# Minibinder substitutions at the cysteine motif of a glutaredoxin

A serine sits between the paired cysteines of the target, a glutaredoxin family protein from Pseudomonadota. Lying at the start of a helix, it offers both its hydroxyl and its backbone to a 94-residue minibinder.

Target sequence: MPEARRTLRLFGHSYCSLCETMHAQLLGLAGELGFTVELVDIHDDPELEARFGELVPALWGDSDEICHHLLDETALRRYLSAA

Starting binder sequence: NEIERLAKELPPNSAIGILFSDLAELRKRKIVKHRALRDLKLNVLVLESQGANYPKRLYRLAARLLERVYRKSKSKKVRKLAEKIIKMLERMIQ

Predicted complex (target, then binder):
């Protein structure tokens, strides 16, 4: 059956090379692994900046961090395999 | 140029490869903006947190470029951030 695509959230900044790198890696995996990614810019949001400022890029699922700073593909695949 | 060559040779998805890609772009600029240095500081912070054991020459190259940015910048904010990043890199050279 067609499964609903899981939406992951990537917390980061617009001028962040690590963020751009992780986003590009995620886009390259999205078709194979069946997810979409939503970029969440923490710039000018004090609550997000306080929470994520030194953790960007931070990749999150529904309520759990998958990885931060550099893509952990093993962790991503493990997250997506969990129903 | 050696920074540009290293940017092409280093693993592009590694913190060191991203650092050198940023340095190669930074070298091309007449005026270096504070936001570019903020991004570069994050890259160096990640390298430091990983306990990265790359050849010390790589960190010396980065530091030398940033020393030029420090000397040539008219912005106190840029100079202060460049100095901070240089000190981070120097800890990794030791």
């Amino acid at each position: 059956m067609p499964e609903a695509r899981r939406t992951l959230r990537l917390f980061g900044h617009s001028y962040c090379s690590l963020c751009e790198t992780m986003h590009a890696q995620l886009l390259g995996l999205a078709g194979e692994l069946g997810f979409t990614v939503e970029l969440v810019d923490i710039h000018d949001d004090p609550e997000l900046e306080a929470r994520f400022g030194e953790l960007v890029p931070a990749l999150w699922g529904d309520s759990d961090e998958i990885c931060h700073h550099l893509l952990d593909e093993t962790a991503l695949r493990r997250y997506l395999s969990a129903a | 140029n050696e920074i540009e060559r290293l940017a092409k040779e280093l693993p592009p998805n590694s913190a060191i490869g991203i650092l050198f890609s940023d340095l190669a772009e930074l070298r091309k600029r007449k005026i270096v903006k504070h936001r570019a240095l903020r991004d570069l500081k994050l890259n160096v912070l990640v390298l430091e947190s990983q306990g990265a054991n790359y050849p010390k020459r790589l960190y010396r190259l980065a530091a030398r470029l940033l020393e030029r940015v420090y000397r040539k910048s008219k912005s106190k904010k840029v100079r202060k951030l460049a100095e901070k990043i240089i000190k981070m890199l120097e800890r990794m050279i030791q």

Every structure here is modelled, and every verdict on binding is a prediction drawn from the modelled interface rather than a measurement.

At the start, binder Asp22, Asp39 and Asn43 all hydrogen-bond to that serine, target Ser17. The binder's third helix runs across target Tyr15, Leu18 and His69, while its second helix and the preceding loop reach target Thr21 and Gln25. Each mutant is compared with the parent sequence, the best design so far, and its substitutions carry forward only if it becomes the new parent.

## The serine and the neighbouring leucine

Binder p.Asp39Asn is a predicted improvement on the target. In the third helix, Asn39 keeps both hydrogen bonds to target Ser17 and still rests against Tyr15 and Cys16, giving up only some packing with the serine. A neutral amide may be cheaper to bury here than a carboxylate. This mutant becomes the parent sequence.

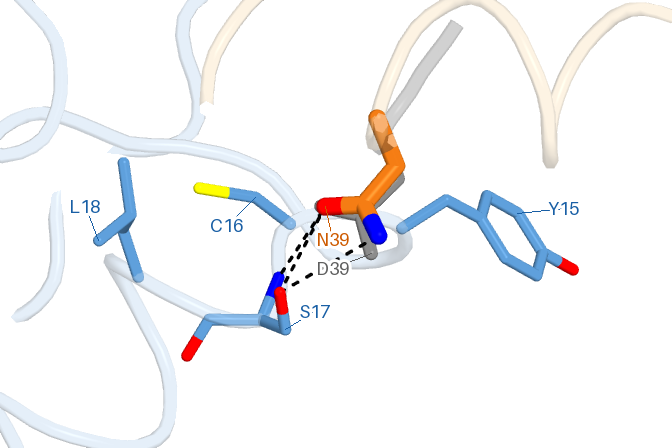
Binder p.Asp39Asn, with the old side chain in gray, the new one in orange, and target Tyr15, Cys16, Ser17 and Leu18 in blue. Only one of the repeated predictions is pictured each time, with dashes for its possible hydrogen bonds; some don't hold up in repeat predictions, and the text doesn't count them.

With p.Ile18Leu, p.Asn39Met and p.Leu42Tyr on the binder, predicted affinity falls far below the parent's. In the parent, binder Ile18 covers target Ser17, Leu18 and Thr21, and binder Leu42 touches target Leu18 and Val56. The mutant cannot be placed reliably. Methionine cannot reproduce the amide's hydrogen bonds, but any of the three changes could be responsible.

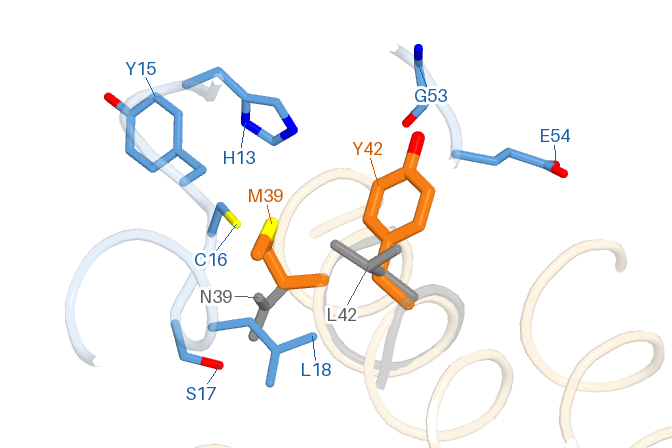
Binder p.Leu42Tyr and p.Asn39Met, laid onto the parent's pose, near target Tyr15, Cys16, Ser17, Leu18 and Glu54.

Against the target, p.Val46Ser makes for a much worse predicted binder. Binder Val46, further along the third helix, nestles against target Leu18, His69 and Leu70, and with serine no dependable complex emerges. A small hydroxyl side chain probably serves this largely nonpolar patch poorly.

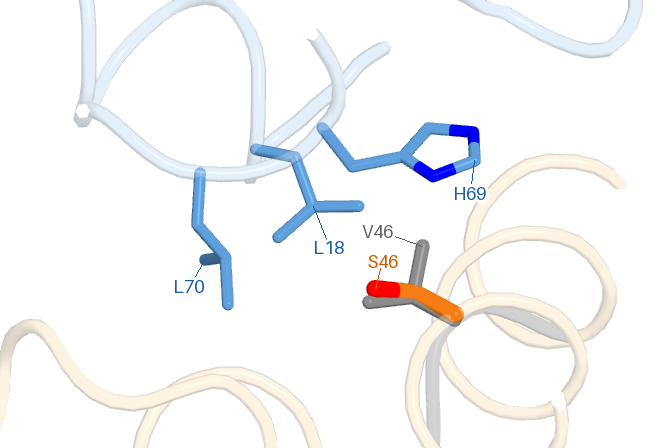
Binder p.Val46Ser, laid onto the parent's pose, beside target Leu18, His69 and Leu70.

## The binder loop and the third helix

With p.Asn13Ile and p.Leu45Phe in place, the target is predicted to be engaged better than by the parent sequence. Binder Ile13, in the loop, lies against target Thr21 and Gln25 as asparagine does, and binder Phe45, like leucine, only grazes target Glu54 and His69. Binder Asn43 loses its hydrogen bond to target Ser17. These contacts do not explain the gain, and neither substitution is tested alone. Both carry forward.

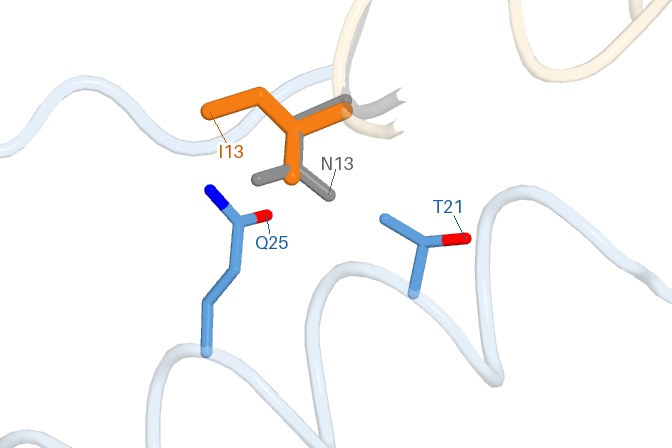
Binder p.Asn13Ile beside target Thr21 and Gln25.

With p.Asp22Gln, p.Arg35Asp and p.Val46Tyr, the binder is expected to hold the target far less tightly. In the parent, binder Asp22 hydrogen-bonds to target Ser17, and binder Arg35 both leans on and hydrogen-bonds to target Tyr15. The mutant's placement is uncertain. Disturbing those bonds could hurt, as could forcing a ring into valine's space by target Leu18 and His69.

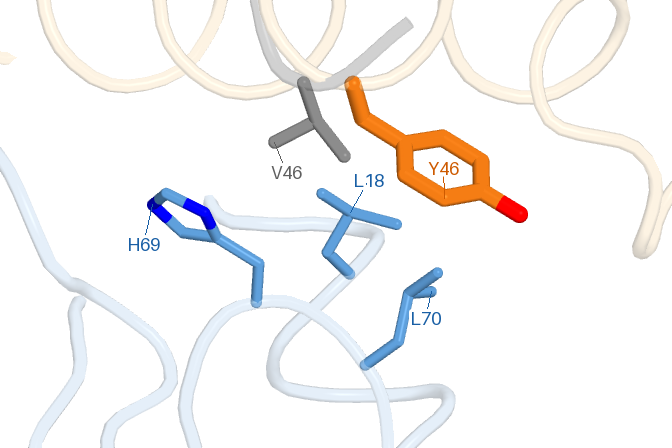
Binder p.Val46Tyr with target Leu18, His69 and Leu70.

The bottom line on p.Asn43Trp with p.Phe45Tyr is much poorer predicted binding. Binder Asn43 lies against target Leu18, whereas Phe45 is peripheral. A bulky indole at position 43 is therefore the likelier culprit, although there is no trustworthy model of the complex to confirm it.

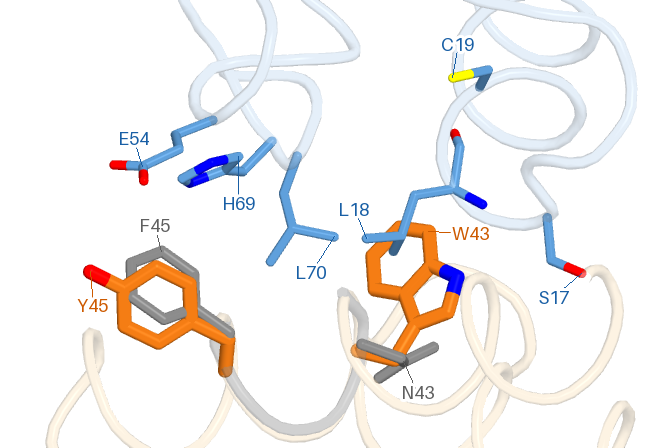
Binder p.Asn43Trp and p.Phe45Tyr, laid onto the parent's pose, near target Ser17, Leu18, Glu54 and His69.

The pair p.Arg35Lys and p.Val46Ala is a large predicted impairment. Lysine keeps the charge but may not reproduce arginine's hydrogen bond to target Tyr15, and alanine offers less surface to target Leu18 and His69. The model settles on no clear arrangement, so both explanations are inferences.

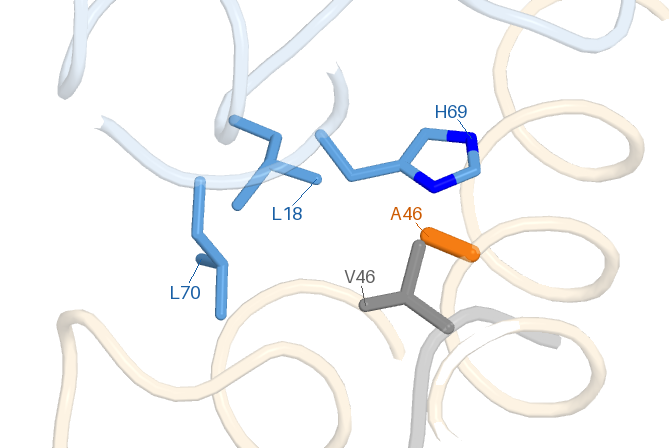
Binder p.Val46Ala with target Leu18, His69 and Leu70.

For the mutant carrying p.Ala15Thr, p.Arg35His and p.Leu42Tyr, computed affinity drops sharply relative to the parent. Binder Ala15, in the second helix, only brushes target Leu70, while Arg35 holds target Tyr15 and Leu42 fits against target Leu18 and Val56. The new contacts cannot be read with confidence. Tyrosine at 42 again accompanies a heavy loss, perhaps through crowding, but again alongside other changes.

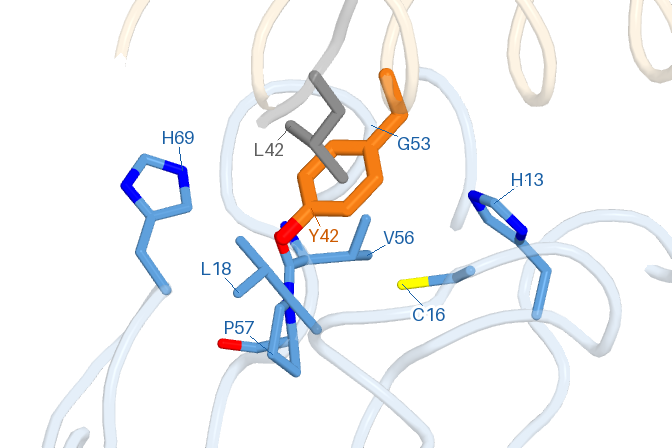
Binder p.Leu42Tyr among target His13, Cys16, Leu18, Val56 and His69.

Together, p.Ile13Phe, p.Ala15Leu and p.Asn39Asp make for a worse binder in the prediction. Binder Phe13 keeps the contacts with target Thr21 and Gln25, Leu15 now reaches target Leu70, and Asp39 retains both bonds to target Ser17. Binder Arg35, however, loses its hydrogen bond to target Tyr15. The decline agrees with the earlier preference for asparagine at 39, though the other substitutions may contribute.

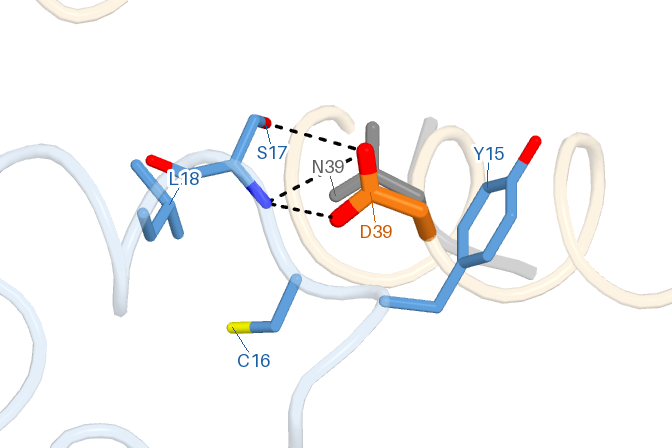
Binder p.Asn39Asp with target Tyr15, Cys16, Ser17 and Leu18.

## The surface around target His69 and Glu54

With p.Val46Gln in place, the modelled engagement of the target is far worse than the parent's. Valine's contacts with target Leu18 and His69 give way to an unresolved binding mode. Since both short serine and longer glutamine fare badly on their own, polarity seems to be a problem here regardless of size.

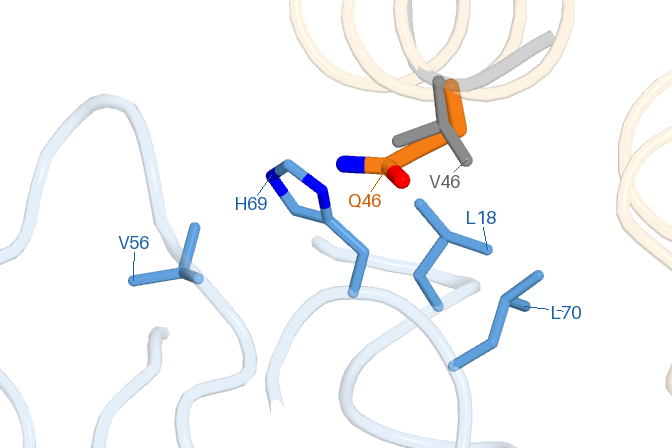
Binder p.Val46Gln, laid onto the parent's pose, near target Leu18, Val56, His69 and Leu70.

With p.Val46Ala alone, the binder is predicted to bind less tightly. Binder Ala46 still touches target His69 but no longer reaches target Leu18. The penalty is milder than for serine or glutamine, plausibly because alanine sacrifices packing without burying a polar group.

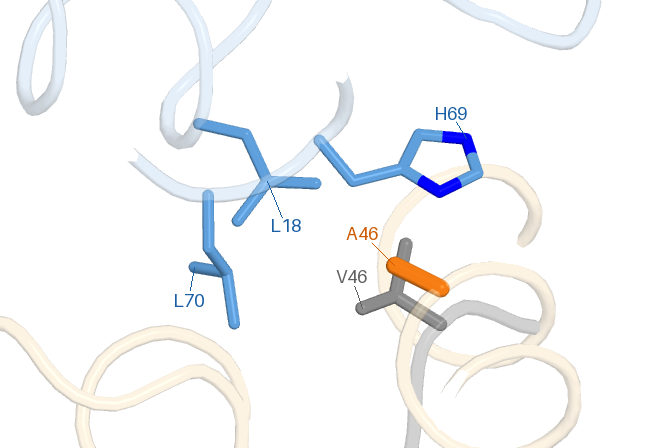
Binder p.Val46Ala beside target Leu18, His69 and Leu70.

The verdict on p.Asn43Asp, p.Phe45Leu and p.Val46Ala together is greatly improved predicted binding. Binder Asp43 only skims target Leu18, and binder Leu42 and Ala46 both lose touch with it, although Ala46 keeps target His69. Instead, binder Leu42 and the restored Leu45 press against target Glu54, which gains a salt bridge from binder Lys41. Binder Ile13 lets go of target Gln25, and Arg35 loses its hydrogen bond to target Tyr15.

The third helix seems to settle toward target Glu54, pairing with its charge and covering its nonpolar atoms. Because p.Val46Ala alone is unfavourable, the gain needs at least one of its companions, but the credit cannot be divided further. All three enter the parent sequence.

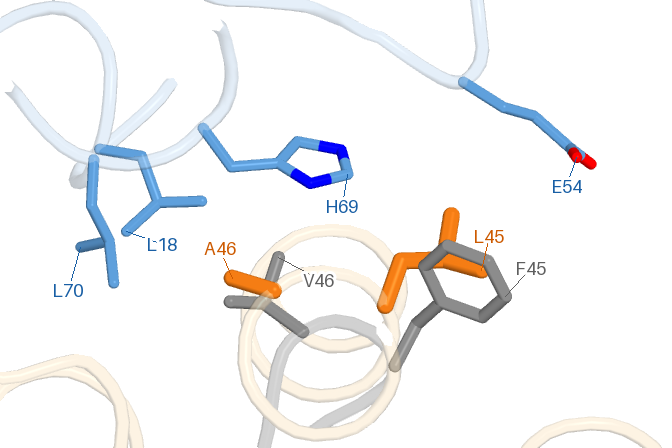
Binder p.Val46Ala and p.Phe45Leu with target Leu18, Glu54, His69 and Leu70.

## From target Thr21 to Tyr15

Combining p.Ile13Leu with p.Ile18Thr is a severe predicted impairment. Binder Leu13 keeps target Thr21 and adds packing and a backbone hydrogen bond with Gln25. Binder Thr18 still touches target Ser17 and Leu18 but trades its packing against Thr21 for a hydrogen bond, and binder Arg38 gains a salt bridge to target Glu49. The added polar contacts do not account for the loss; they may simply fail to repay the nonpolar cover that Ile18 provides.

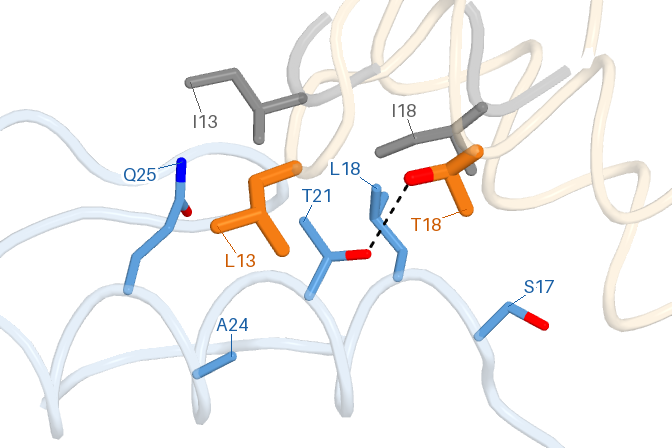
Binder p.Ile18Thr and p.Ile13Leu with target Ser17, Leu18, Thr21 and Gln25.

With p.Asp43Glu on the binder, computed affinity roughly matches the parent's. The longer side chain makes fuller contact with target Leu18, while binder Asn39 loses a hydrogen bond to target Ser17. The two effects may cancel, and Asp43 stays.

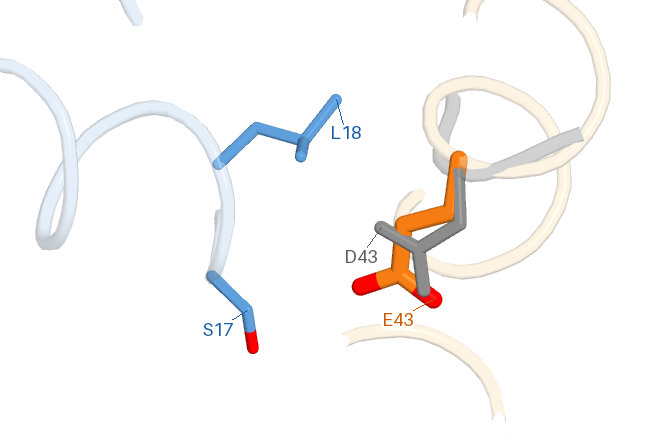
Binder p.Asp43Glu beside target Ser17 and Leu18.

Against the target, p.Arg35His with p.Ala36Phe makes for an essentially unchanged predicted binder. Binder His35 lies against target Tyr15 as arginine does, while Phe36 finds no lasting contact where alanine just brushes that tyrosine. Binder Arg38 picks up target His13. This edge appears fairly tolerant in this parent, which is retained.

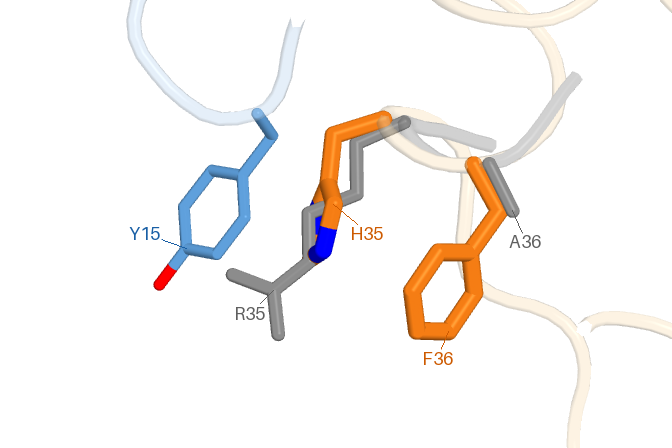
Binder p.Arg35His and p.Ala36Phe beside target Tyr15.

## Along the third helix to target His68 and Leu70

With p.Arg35Leu, p.Leu45Val and p.Ala46Asp in place, the target is expected to be engaged far worse than by the parent. The original residues meet target Tyr15, Glu54 and His69, respectively, and their replacements yield no credible docked structure. Aspartate at 46 fits the poor showing of polar residues there, though valine's low helix propensity could also matter.

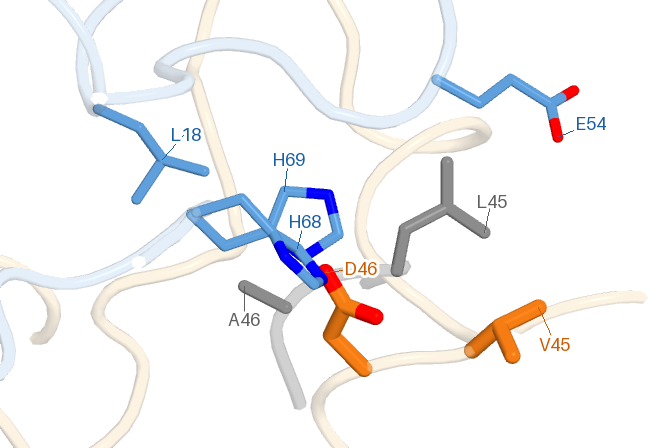
Binder p.Leu45Val and p.Ala46Asp, laid onto the parent's pose, near target Leu18, Glu54, His68 and His69.

With p.Ala36His and p.Ser49Glu, the binder appears in the model to bind much less tightly. Binder His36 loses alanine's faint touch on target Tyr15. Binder Glu49 keeps serine's hydrogen bond to target His69 and adds both a bond and packing with His68. The contacts leave the loss unexplained, although stripping water from a carboxylate is one possible cost.

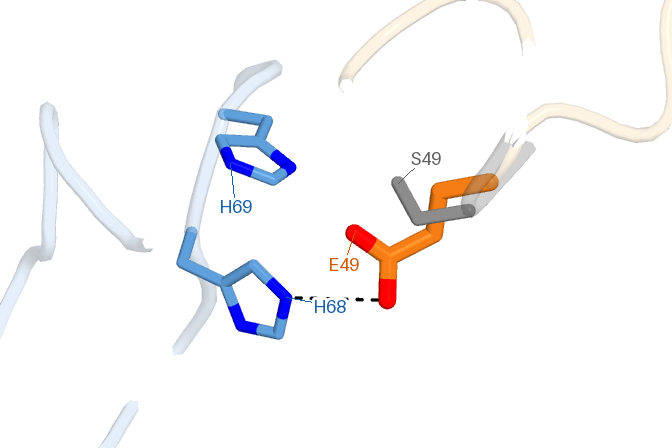
Binder p.Ser49Glu with target His68 and His69.

The bottom line on p.Asp22Gln, p.Leu42Tyr and p.Gln50Phe is far poorer predicted binding. In the parent, binder Asp22 bonds to target Ser17, Leu42 sits against target Glu54 and Val56, and Gln50 rests on target Leu70. The mutant has no well-defined position on the target. Both p.Asp22Gln and p.Leu42Tyr recur from earlier heavy losses, but neither is ever isolated.

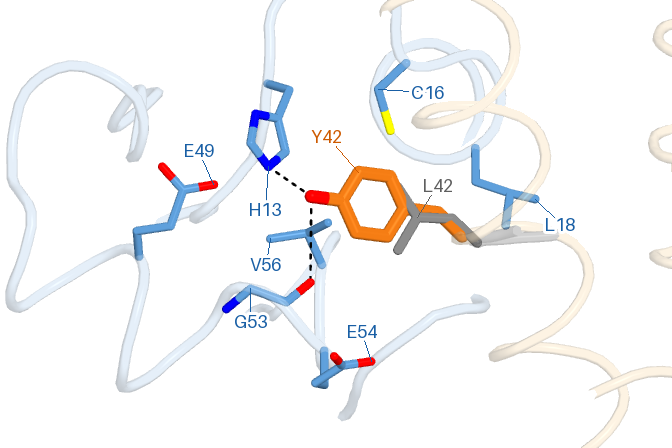
Binder p.Leu42Tyr among target His13, Cys16, Leu18, Glu54 and Val56.

## The whole interface

The best design overall comes from the p.Asn43Asp, p.Phe45Leu and p.Val46Ala mutant. It is predicted to bind far better than the start, with a confidently modelled interface. Its net substitutions are p.Asn13Ile, p.Asp39Asn, p.Asn43Asp and p.Val46Ala.

Final binder sequence: NEIERLAKELPPISAIGILFSDLAELRKRKIVKHRALRNLKLDVLALESQGANYPKRLYRLAARLLERVYRKSKSKKVRKLAEKIIKMLERMIQ

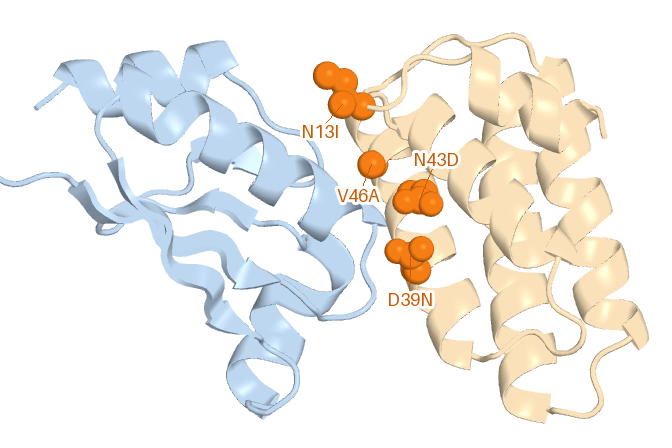
The final complex, with the target in pale blue, the binder in pale orange and the side chains that differ from the start as orange spheres.

The predictions favour hydrogen-bonding partners for target Ser17, flanked by aliphatic side chains. Binder Asn39 and Asp22 supply the bonds, with the amide preferred over the acid at 39, while Ile18 and Ile13 cover the target helix around Thr21. Across the site, the favoured design pairs binder Lys41 with target Glu54 and sets Leu42 and Leu45 against it. Binder Ala46 and Ser49 meet target His69, and Ala15 and Gln50 cover target Leu70.

At binder position 46, the predictions call for a small nonpolar residue: valine beside Asn43 and Phe45, or alanine with Asp43 and Leu45. Either acid serves at 43, and histidine can replace Arg35 against target Tyr15, at least alongside Phe36. The clearest thing to avoid is a polar side chain at 46. Tyrosine at 42, glutamine at 22, threonine at 18, tryptophan at 43 and glutamate at 49 also look unfavourable in the binder, though only on the evidence of combined substitutions. Extra hydrogen bonds do not in themselves bring tighter predicted binding.